Researcher: The target is a bacterial ACT domain-containing protein.

Target sequence: MKDQVFRIEYYVTVADDRPGVGADLGKRLKDEGVNLLALSSFPLTAGRTQVDLVPEHPEQFTKAARKLNLVVGEPKIAFLIQGTDRPGAMGEVMSRLGAANVNVRATLGVCAGGNRYGGIVWVSQQDVELASRALGATSMTAHHV

Starting binder sequence: MTIEVDLKVDSEAELIAAIQDIVRKVGKPLKKVLVRSLDSEDPDPPTYVYYPEIVAAGPKVTGLPVVEEGSRFRVTFEFED

Modeller: None of these binders has been made or tested, so every structure and binding effect is a prediction.

Researcher: Does the mutant with Glu12Tyr, Asp42Glu and Asp44Ser enhance binding?

Modeller: No, predicted binding falls sharply, and no reliable complex emerges. In the starting binder, Glu12 and Asp42 form salt bridges with the target's Arg48 and Arg105, while loop residue Asp44 hydrogen-bonds to the target's Lys76 and Gln125. Disturbing these acids together may cost too much, but I can't single one out.

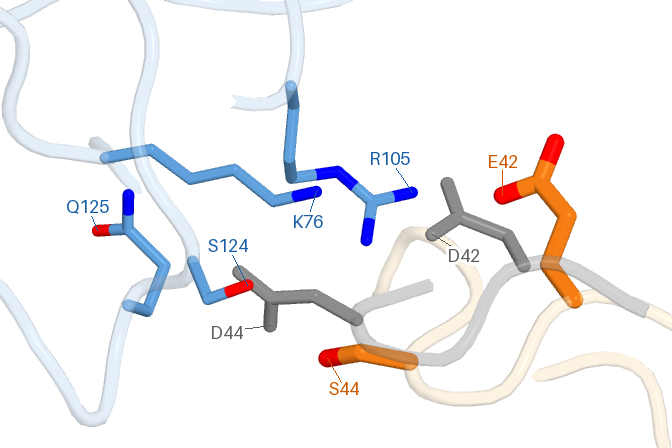
Asp44Ser and Asp42Glu near Lys76, Arg105 and Gln125, with old side chains gray, new ones orange and target residues blue. The close-ups each come from a single predicted structure, whose polar contacts are dashed; a bond that most other predictions lack is treated as absent in the text.

Researcher: Is binding better after Leu34Ile, Asp44Glu and Pro46Tyr, or not?

Modeller: Not better; it's predicted to be worse. Binder Glu44 keeps the old hydrogen bonds and adds the target's Ser124. Tyr46 reaches beyond proline's partner, target Val12, to Tyr11, Gly73, Glu74 and Lys76. Ile34, on the binder's second strand, almost loses the target's Glu74. The added contacts don't explain the decline, and we keep the starting design.

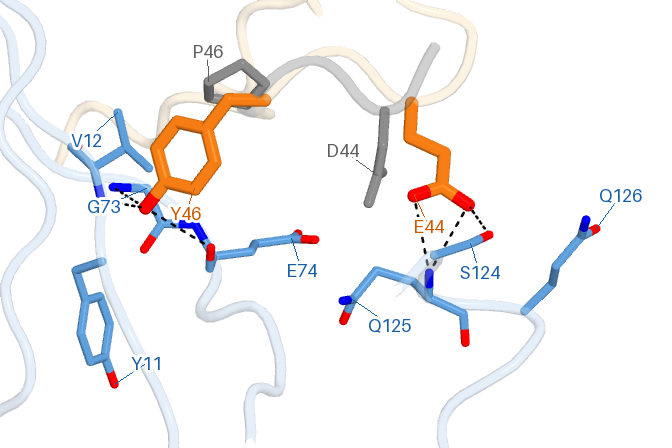
Asp44Glu and Pro46Tyr beside the target's Tyr11, Val12, Glu74, Ser124 and Gln125.

Researcher: Would Thr47Lys leave the binder binding any differently?

Modeller: Yes, more strongly in the prediction, so this becomes the current lead. Like threonine, the binder's loop lysine pairs backbone to backbone with the target's Glu74 and rests against it. New salt bridges join binder Lys32 to that glutamate and binder Asp42 to target Lys76. Positive charge plausibly suits this acidic spot, though Lys47 forms no salt bridge itself.

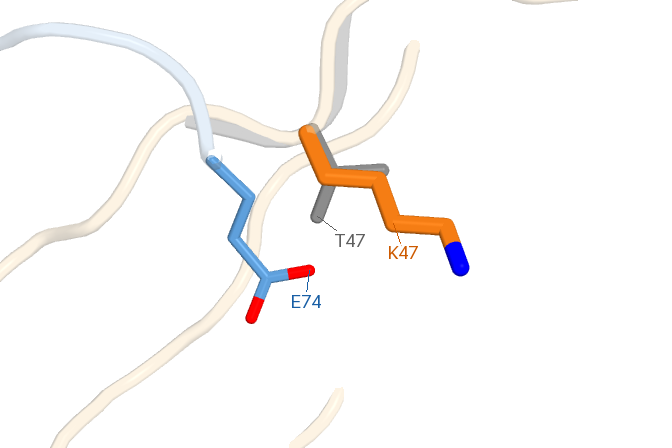
Thr47Lys next to the target's Glu74.

Researcher: Would a mutant with Glu12Ala, Pro43Val and Asp44Glu bind more weakly than the current lead, or more strongly?

Modeller: Much more weakly, most likely, with no dependable placement on the target. Alanine can't keep the salt bridge to target Arg48, and valine replaces a proline lying against target Arg105. Losing that rigid ring while lengthening residue 44 may unsettle the binder's loop.

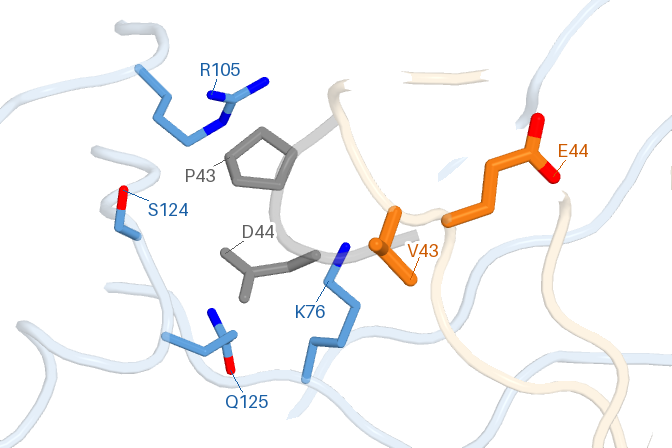
Asp44Glu and Pro43Val laid onto the earlier pose, near the target's Lys76, Arg105 and Gln125.

Researcher: If we introduced Leu34Met, Tyr48Leu and Ile54Leu, should we expect improvement?

Modeller: No, expect a decline. Binder Met34 still meets the target's Glu74. But Tyr48, on the binder's third strand, covers the target's Val12, Val14 and Val71, which leucine only grazes. Binder Leu54 keeps target Asn69 and loses Val71, and the Asp42 salt bridge to target Arg105 goes too. I suspect the valine patch needs the broad ring, though that edit isn't isolated.

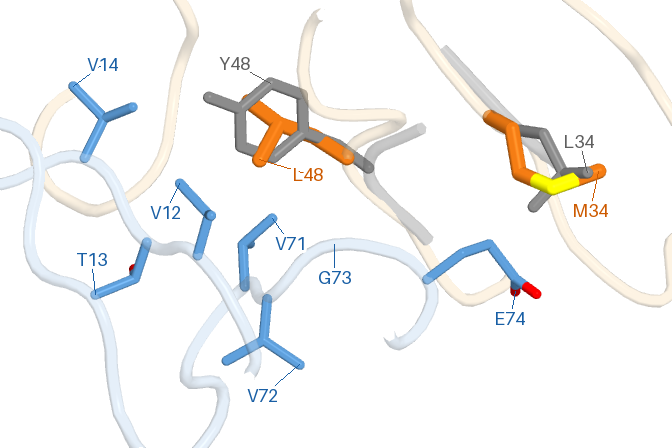
Tyr48Leu and Leu34Met facing the target's Val12, Val14, Val71 and Glu74.

Researcher: Does combining Pro46Ser, Glu53Met and Glu68Arg enhance binding?

Modeller: No, it reduces predicted binding. Binder Ser46 trades packing on target Val12 for a hydrogen bond to Lys76. Met53, in the binder's second helix, loses the salt bridge to target Arg66. Binder Arg68 gives up a hydrogen bond to target Thr45 and lies against Arg48, where like charges may repel. The binder's Thr62 also loses its backbone pairing.

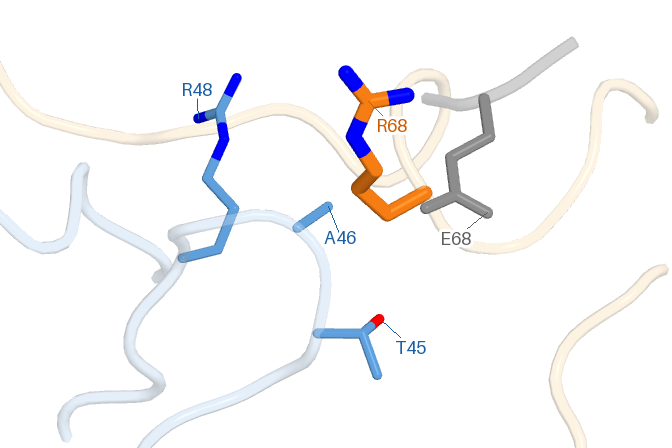
Glu68Arg near the target's Thr45, Ala46 and Arg48.

Researcher: Is binding better after Ile54Phe, Ala56Ser and Thr62Leu?

Modeller: It's predicted to be far worse, with no convincing bound arrangement. In the current lead, Ile54 sits against the target's Asn69 and Val71, Thr62 pairs with their backbone, and Ala56 has no steady partner. The bulkier replacements might crowd that stretch.

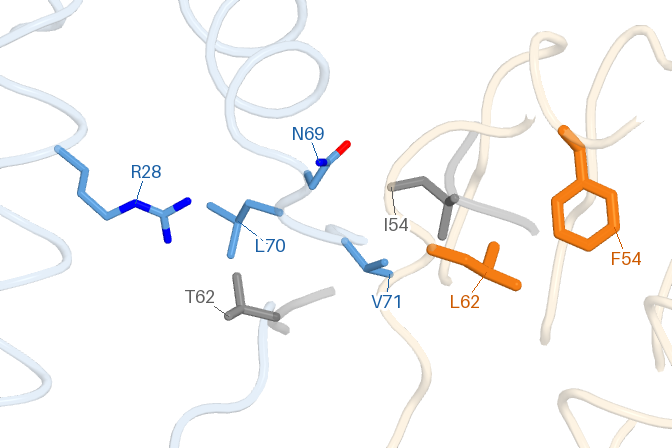
Thr62Leu and Ile54Phe laid onto the earlier pose, by the target's Arg28, Asn69 and Val71.

Researcher: Would Glu12Asp, Ile22Val and Ile54Met together make any difference?

Modeller: Yes, modelled binding is stronger, and this mutant becomes the current lead. In the binder's first helix, Asp12 drops the salt bridge to target Arg48, so that bridge appears dispensable, and position 22 has no steady contact either way. Met54 keeps target Asn69 and exchanges Val71 for Arg66, while binder Glu68 now lies against target Ala46. Flexible methionine may fit well along the arginine, but the edits share the credit.

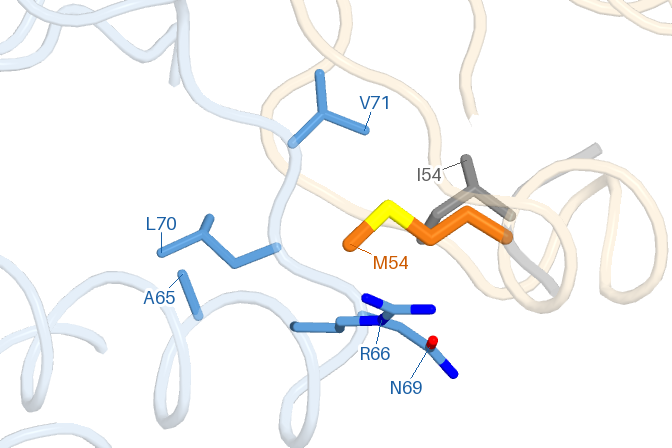
Ile54Met beside the target's Arg66, Asn69 and Val71.

Researcher: Would Glu53Tyr bind more weakly or more strongly?

Modeller: Far more weakly, most likely; the prediction no longer settles on a complex. The binder's Glu53 both lies along the target's Arg66 and pairs with its charge. A bulky, neutral ring can't form that salt bridge, which probably matters.

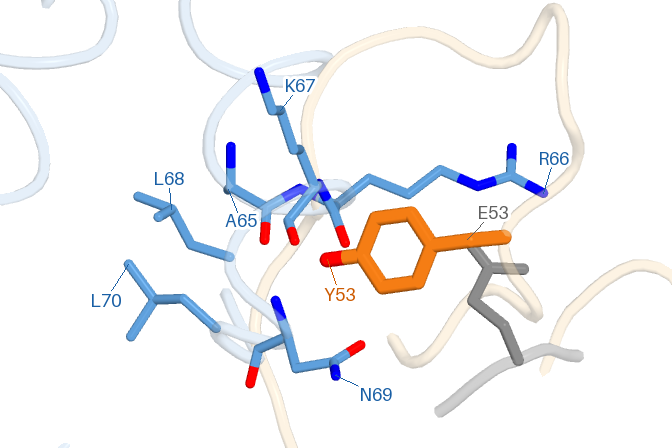
Glu53Tyr laid onto the earlier pose, near the target's Arg66 and Asn69.

Researcher: If we introduced Asp44Gln, should we expect improvement?

Modeller: No, expect a steep decline, with the binding position left uncertain. The binder's Asp44 bonds through its backbone to target Lys76, and also bonds to the backbone of target Gln125. Glutamine is longer and uncharged. Since the serine and glutamate mutants also fare worse, albeit with other edits, I infer that a short acid fits best.

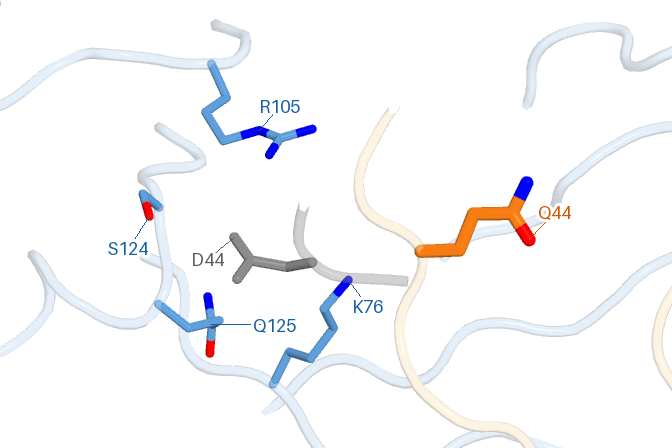
Asp44Gln laid onto the earlier pose, among the target's Lys76, Arg105, Ser124 and Gln125.

Researcher: Does Glu68Met enhance binding?

Modeller: No, predicted binding drops. The binder's loop glutamate rests on target Ala46, whereas methionine only brushes Thr45. Binder Tyr48 and Leu64 also lose their hold on target Val12 and Val71, respectively. An acid may suit this edge, near the target's Arg48, better than a nonpolar or positive side chain.

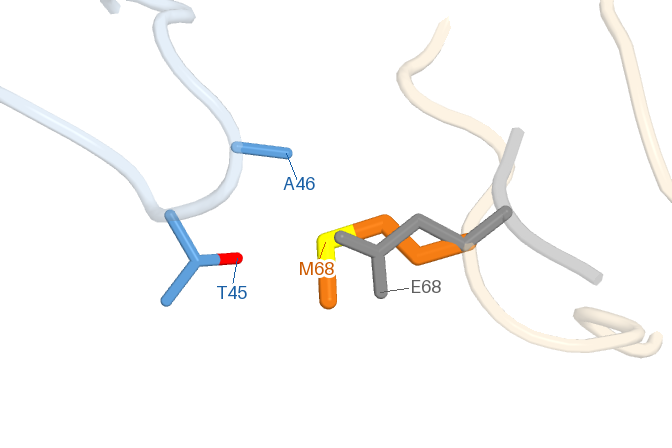
Glu68Met by the target's Thr45 and Ala46.

Researcher: Is binding better after Leu34Lys, Asp44Trp and Tyr48Asp, or not?

Modeller: Not better; it's predicted to be much worse, without a trustworthy complex. The binder loses the leucine against target Glu74, swaps its short loop acid for a large ring, and replaces the tyrosine over the target's valines with a charge. Burying a charge is generally costly, but any of these could contribute.

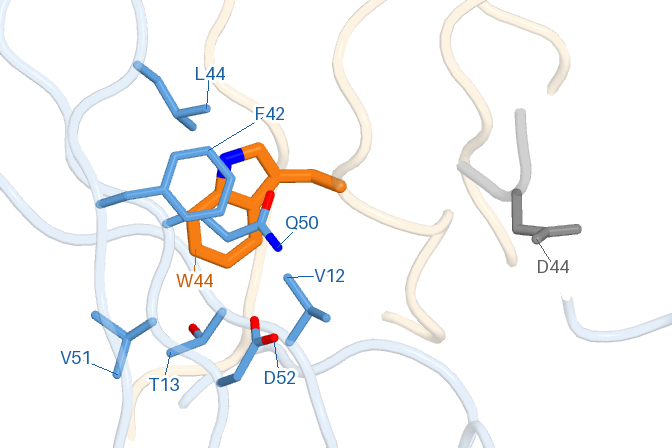
Asp44Trp laid onto the earlier pose, with the target's Val12, Phe42, Leu44 and Gln50.

Researcher: Would Leu34Tyr, Tyr50Arg and Ala57Glu change binding?

Modeller: Yes, modelled binding is far weaker, and no clear docking remains. In the current lead, Leu34 contacts target Glu74, Tyr50 on the third strand contacts target Val71, and Ala57 has no steady partner. Arginine could be a poor match for that valine, though the edits can't be separated.

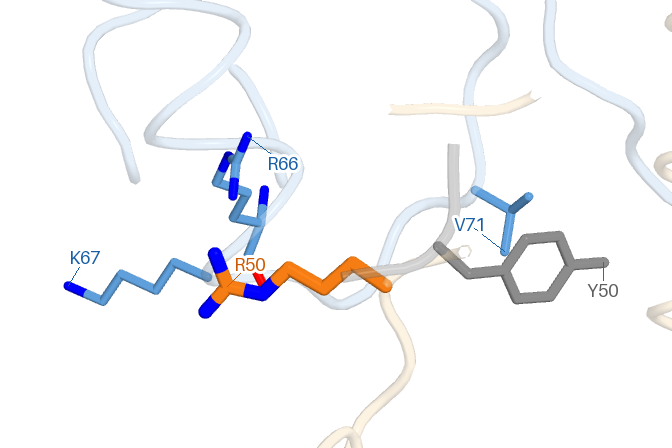
Tyr50Arg near the target's Arg66, Lys67 and Val71.

Researcher: Would a mutant with Tyr50Ile, Ala57Leu and Thr62Ser bind more weakly or more strongly?

Modeller: More strongly, most likely, so it becomes the current lead. Binder Ile50 keeps the nonpolar contact with target Val71, and Leu57 now reaches from the second helix to target Asn69. Binder Ser62 retains backbone pairing with Val71 but loses bonds to the target's Asn69 and Arg28. The new leucine packing may outweigh those losses.

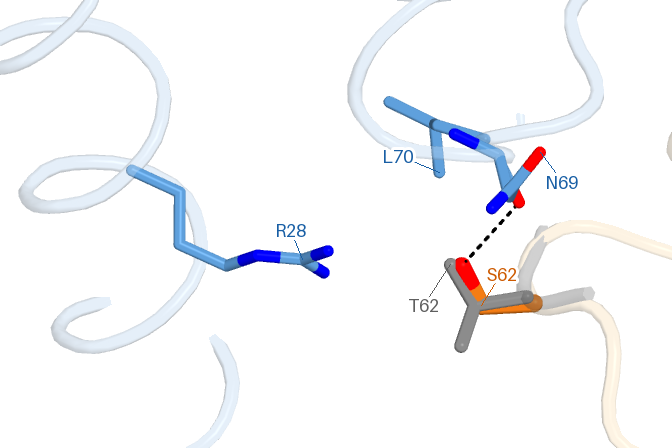
Thr62Ser beside the target's Arg28, Asn69 and Leu70.

Researcher: If we introduced Tyr48Met, Tyr51Asp and Met54Phe, should we expect improvement?

Modeller: No, expect a large decline and no well-defined complex. This removes the binder's ring over the target's valines and alters Tyr51 and Met54, which both rest on target Arg66. Aspartate could in principle pair with that arginine, but it offers little packing surface.

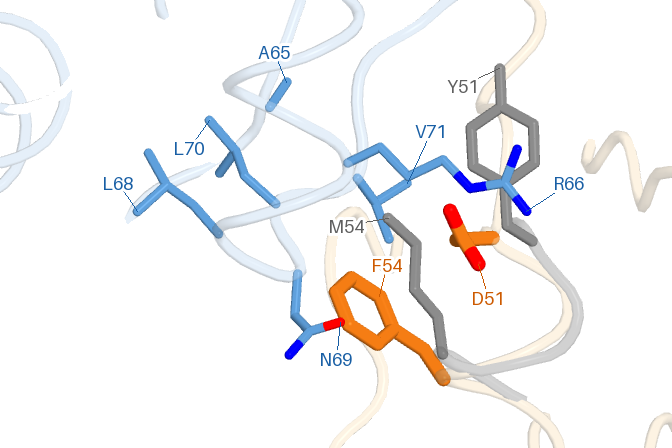
Met54Phe and Tyr51Asp laid onto the earlier pose, around the target's Arg66, Asn69 and Val71.

Researcher: Does the mutant with Asp12Glu, Leu64Val and Val66Leu enhance binding?

Modeller: No, predicted binding falls a long way. Binder Glu12 regains the salt bridge to target Arg48, and Leu66 adds target Thr45 to its contacts with Leu44 and Arg48. However, binder Val64 loses the backbone hydrogen bond to Arg48, and Asp44 loses its bond to target Gln125. Those losses may matter, but they don't readily explain so large a drop.

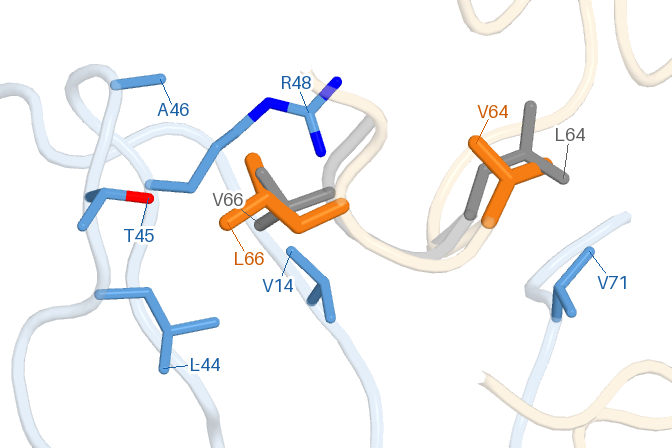
Val66Leu and Leu64Val near the target's Val14, Leu44, Thr45 and Arg48.

Researcher: Is binding better after Ser62Thr?

Modeller: Not better; it's predicted to be about the same, so we keep serine. Threonine retains the backbone pairing with target Val71 and restores it with Asn69. Either small hydroxyl residue seems to serve, suggesting that the earlier gain comes from Tyr50Ile, Ala57Leu or both.

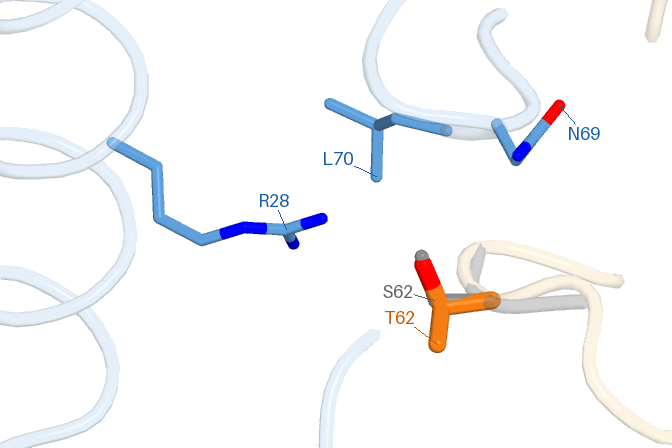
Ser62Thr beside the target's Arg28, Asn69 and Leu70.

Researcher: Would Glu53Asp leave the binder binding any differently?

Modeller: Yes, more weakly in the prediction. Aspartate keeps the salt bridge to target Arg66 but no longer lies along it. Taken with the tyrosine and methionine mutants, that suggests this position needs both negative charge and reach.

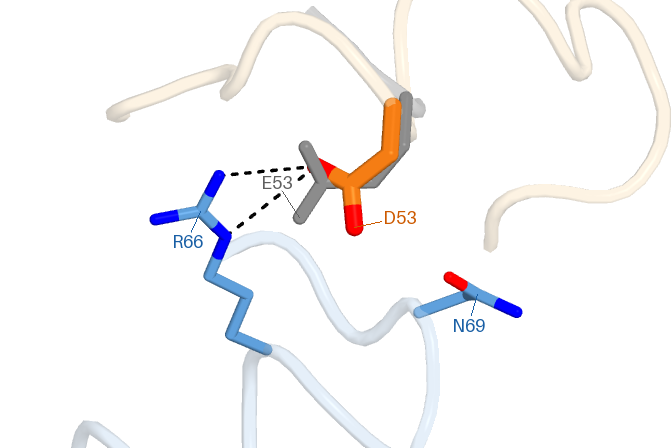
Glu53Asp facing the target's Arg66 and Asn69.

Researcher: Would a mutant with Asp42Gln, Val49Leu and Gly63Tyr bind more weakly or more strongly?

Modeller: Much more weakly, most likely. Binder Gln42 loses the salt bridges to target Lys76 and Arg105. Leu49 keeps its backbone pairing with target Val72 but leaves Glu74. Tyr63 reaches target Ala15 and Leu70, where glycine makes only glancing contacts, yet its binder neighbors Val61 and Ser62 let go of target Val71. Lost charge and a displaced loop could both contribute.

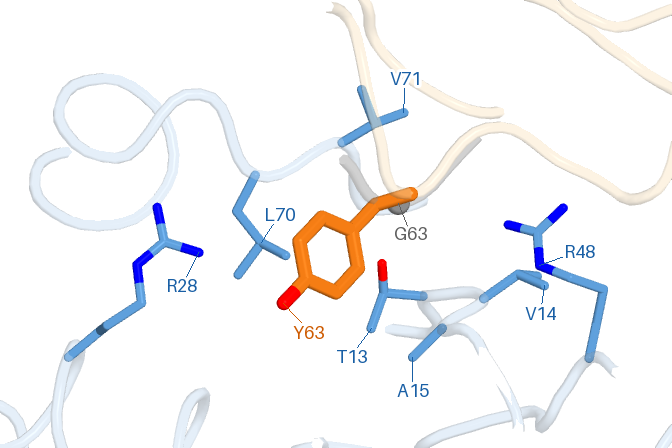
Gly63Tyr among the target's Val14, Ala15, Leu70 and Val71.

Researcher: Which design is best overall?

Modeller: The current lead, carrying Glu12Asp, Ile22Val, Thr47Lys, Tyr50Ile, Ile54Met, Ala57Leu and Thr62Ser. It is predicted to bind far better than the starting design, with a confidently modelled interface.

Its sequence: MTIEVDLKVDSDAELIAAIQDVVRKVGKPLKKVLVRSLDSEDPDPPKYVIYPEMVALGPKVSGLPVVEEGSRFRVTFEFED

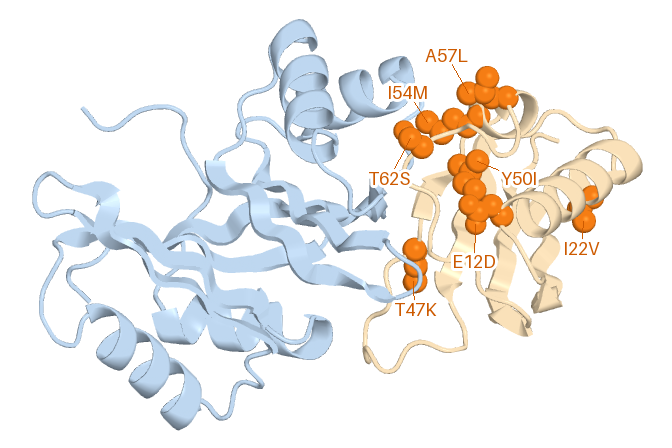
The final complex, with the target pale blue, the binder pale orange and side chains that differ from the start as orange spheres.

Researcher: What does this target want from a binder?

Modeller: The predictions favor backbone pairing along the target's Val71, Val72 and Glu74, supplied by binder Ser62, Val49 and Lys47. Lysine beats threonine at 47, while serine or threonine serves at 62. Alongside, they favor nonpolar cover: Tyr48's ring over the target's valines, Ile50 on target Val71, and Met54 and Leu57 against target Asn69.

Around that core, they favor well-fitted binder acids: Asp42 for the target's Lys76 and Arg105, short Asp44 by target Gln125, longer Glu53 along target Arg66, and Glu68 by target Thr45 and Ala46.

Avoid neutralizing or resizing those acids. On weaker evidence from combined edits, also avoid replacing binder Tyr48, putting charge against the target's valines, or adding bulk at binder positions 62 and 63. Extra contacts alone don't ensure better predicted binding.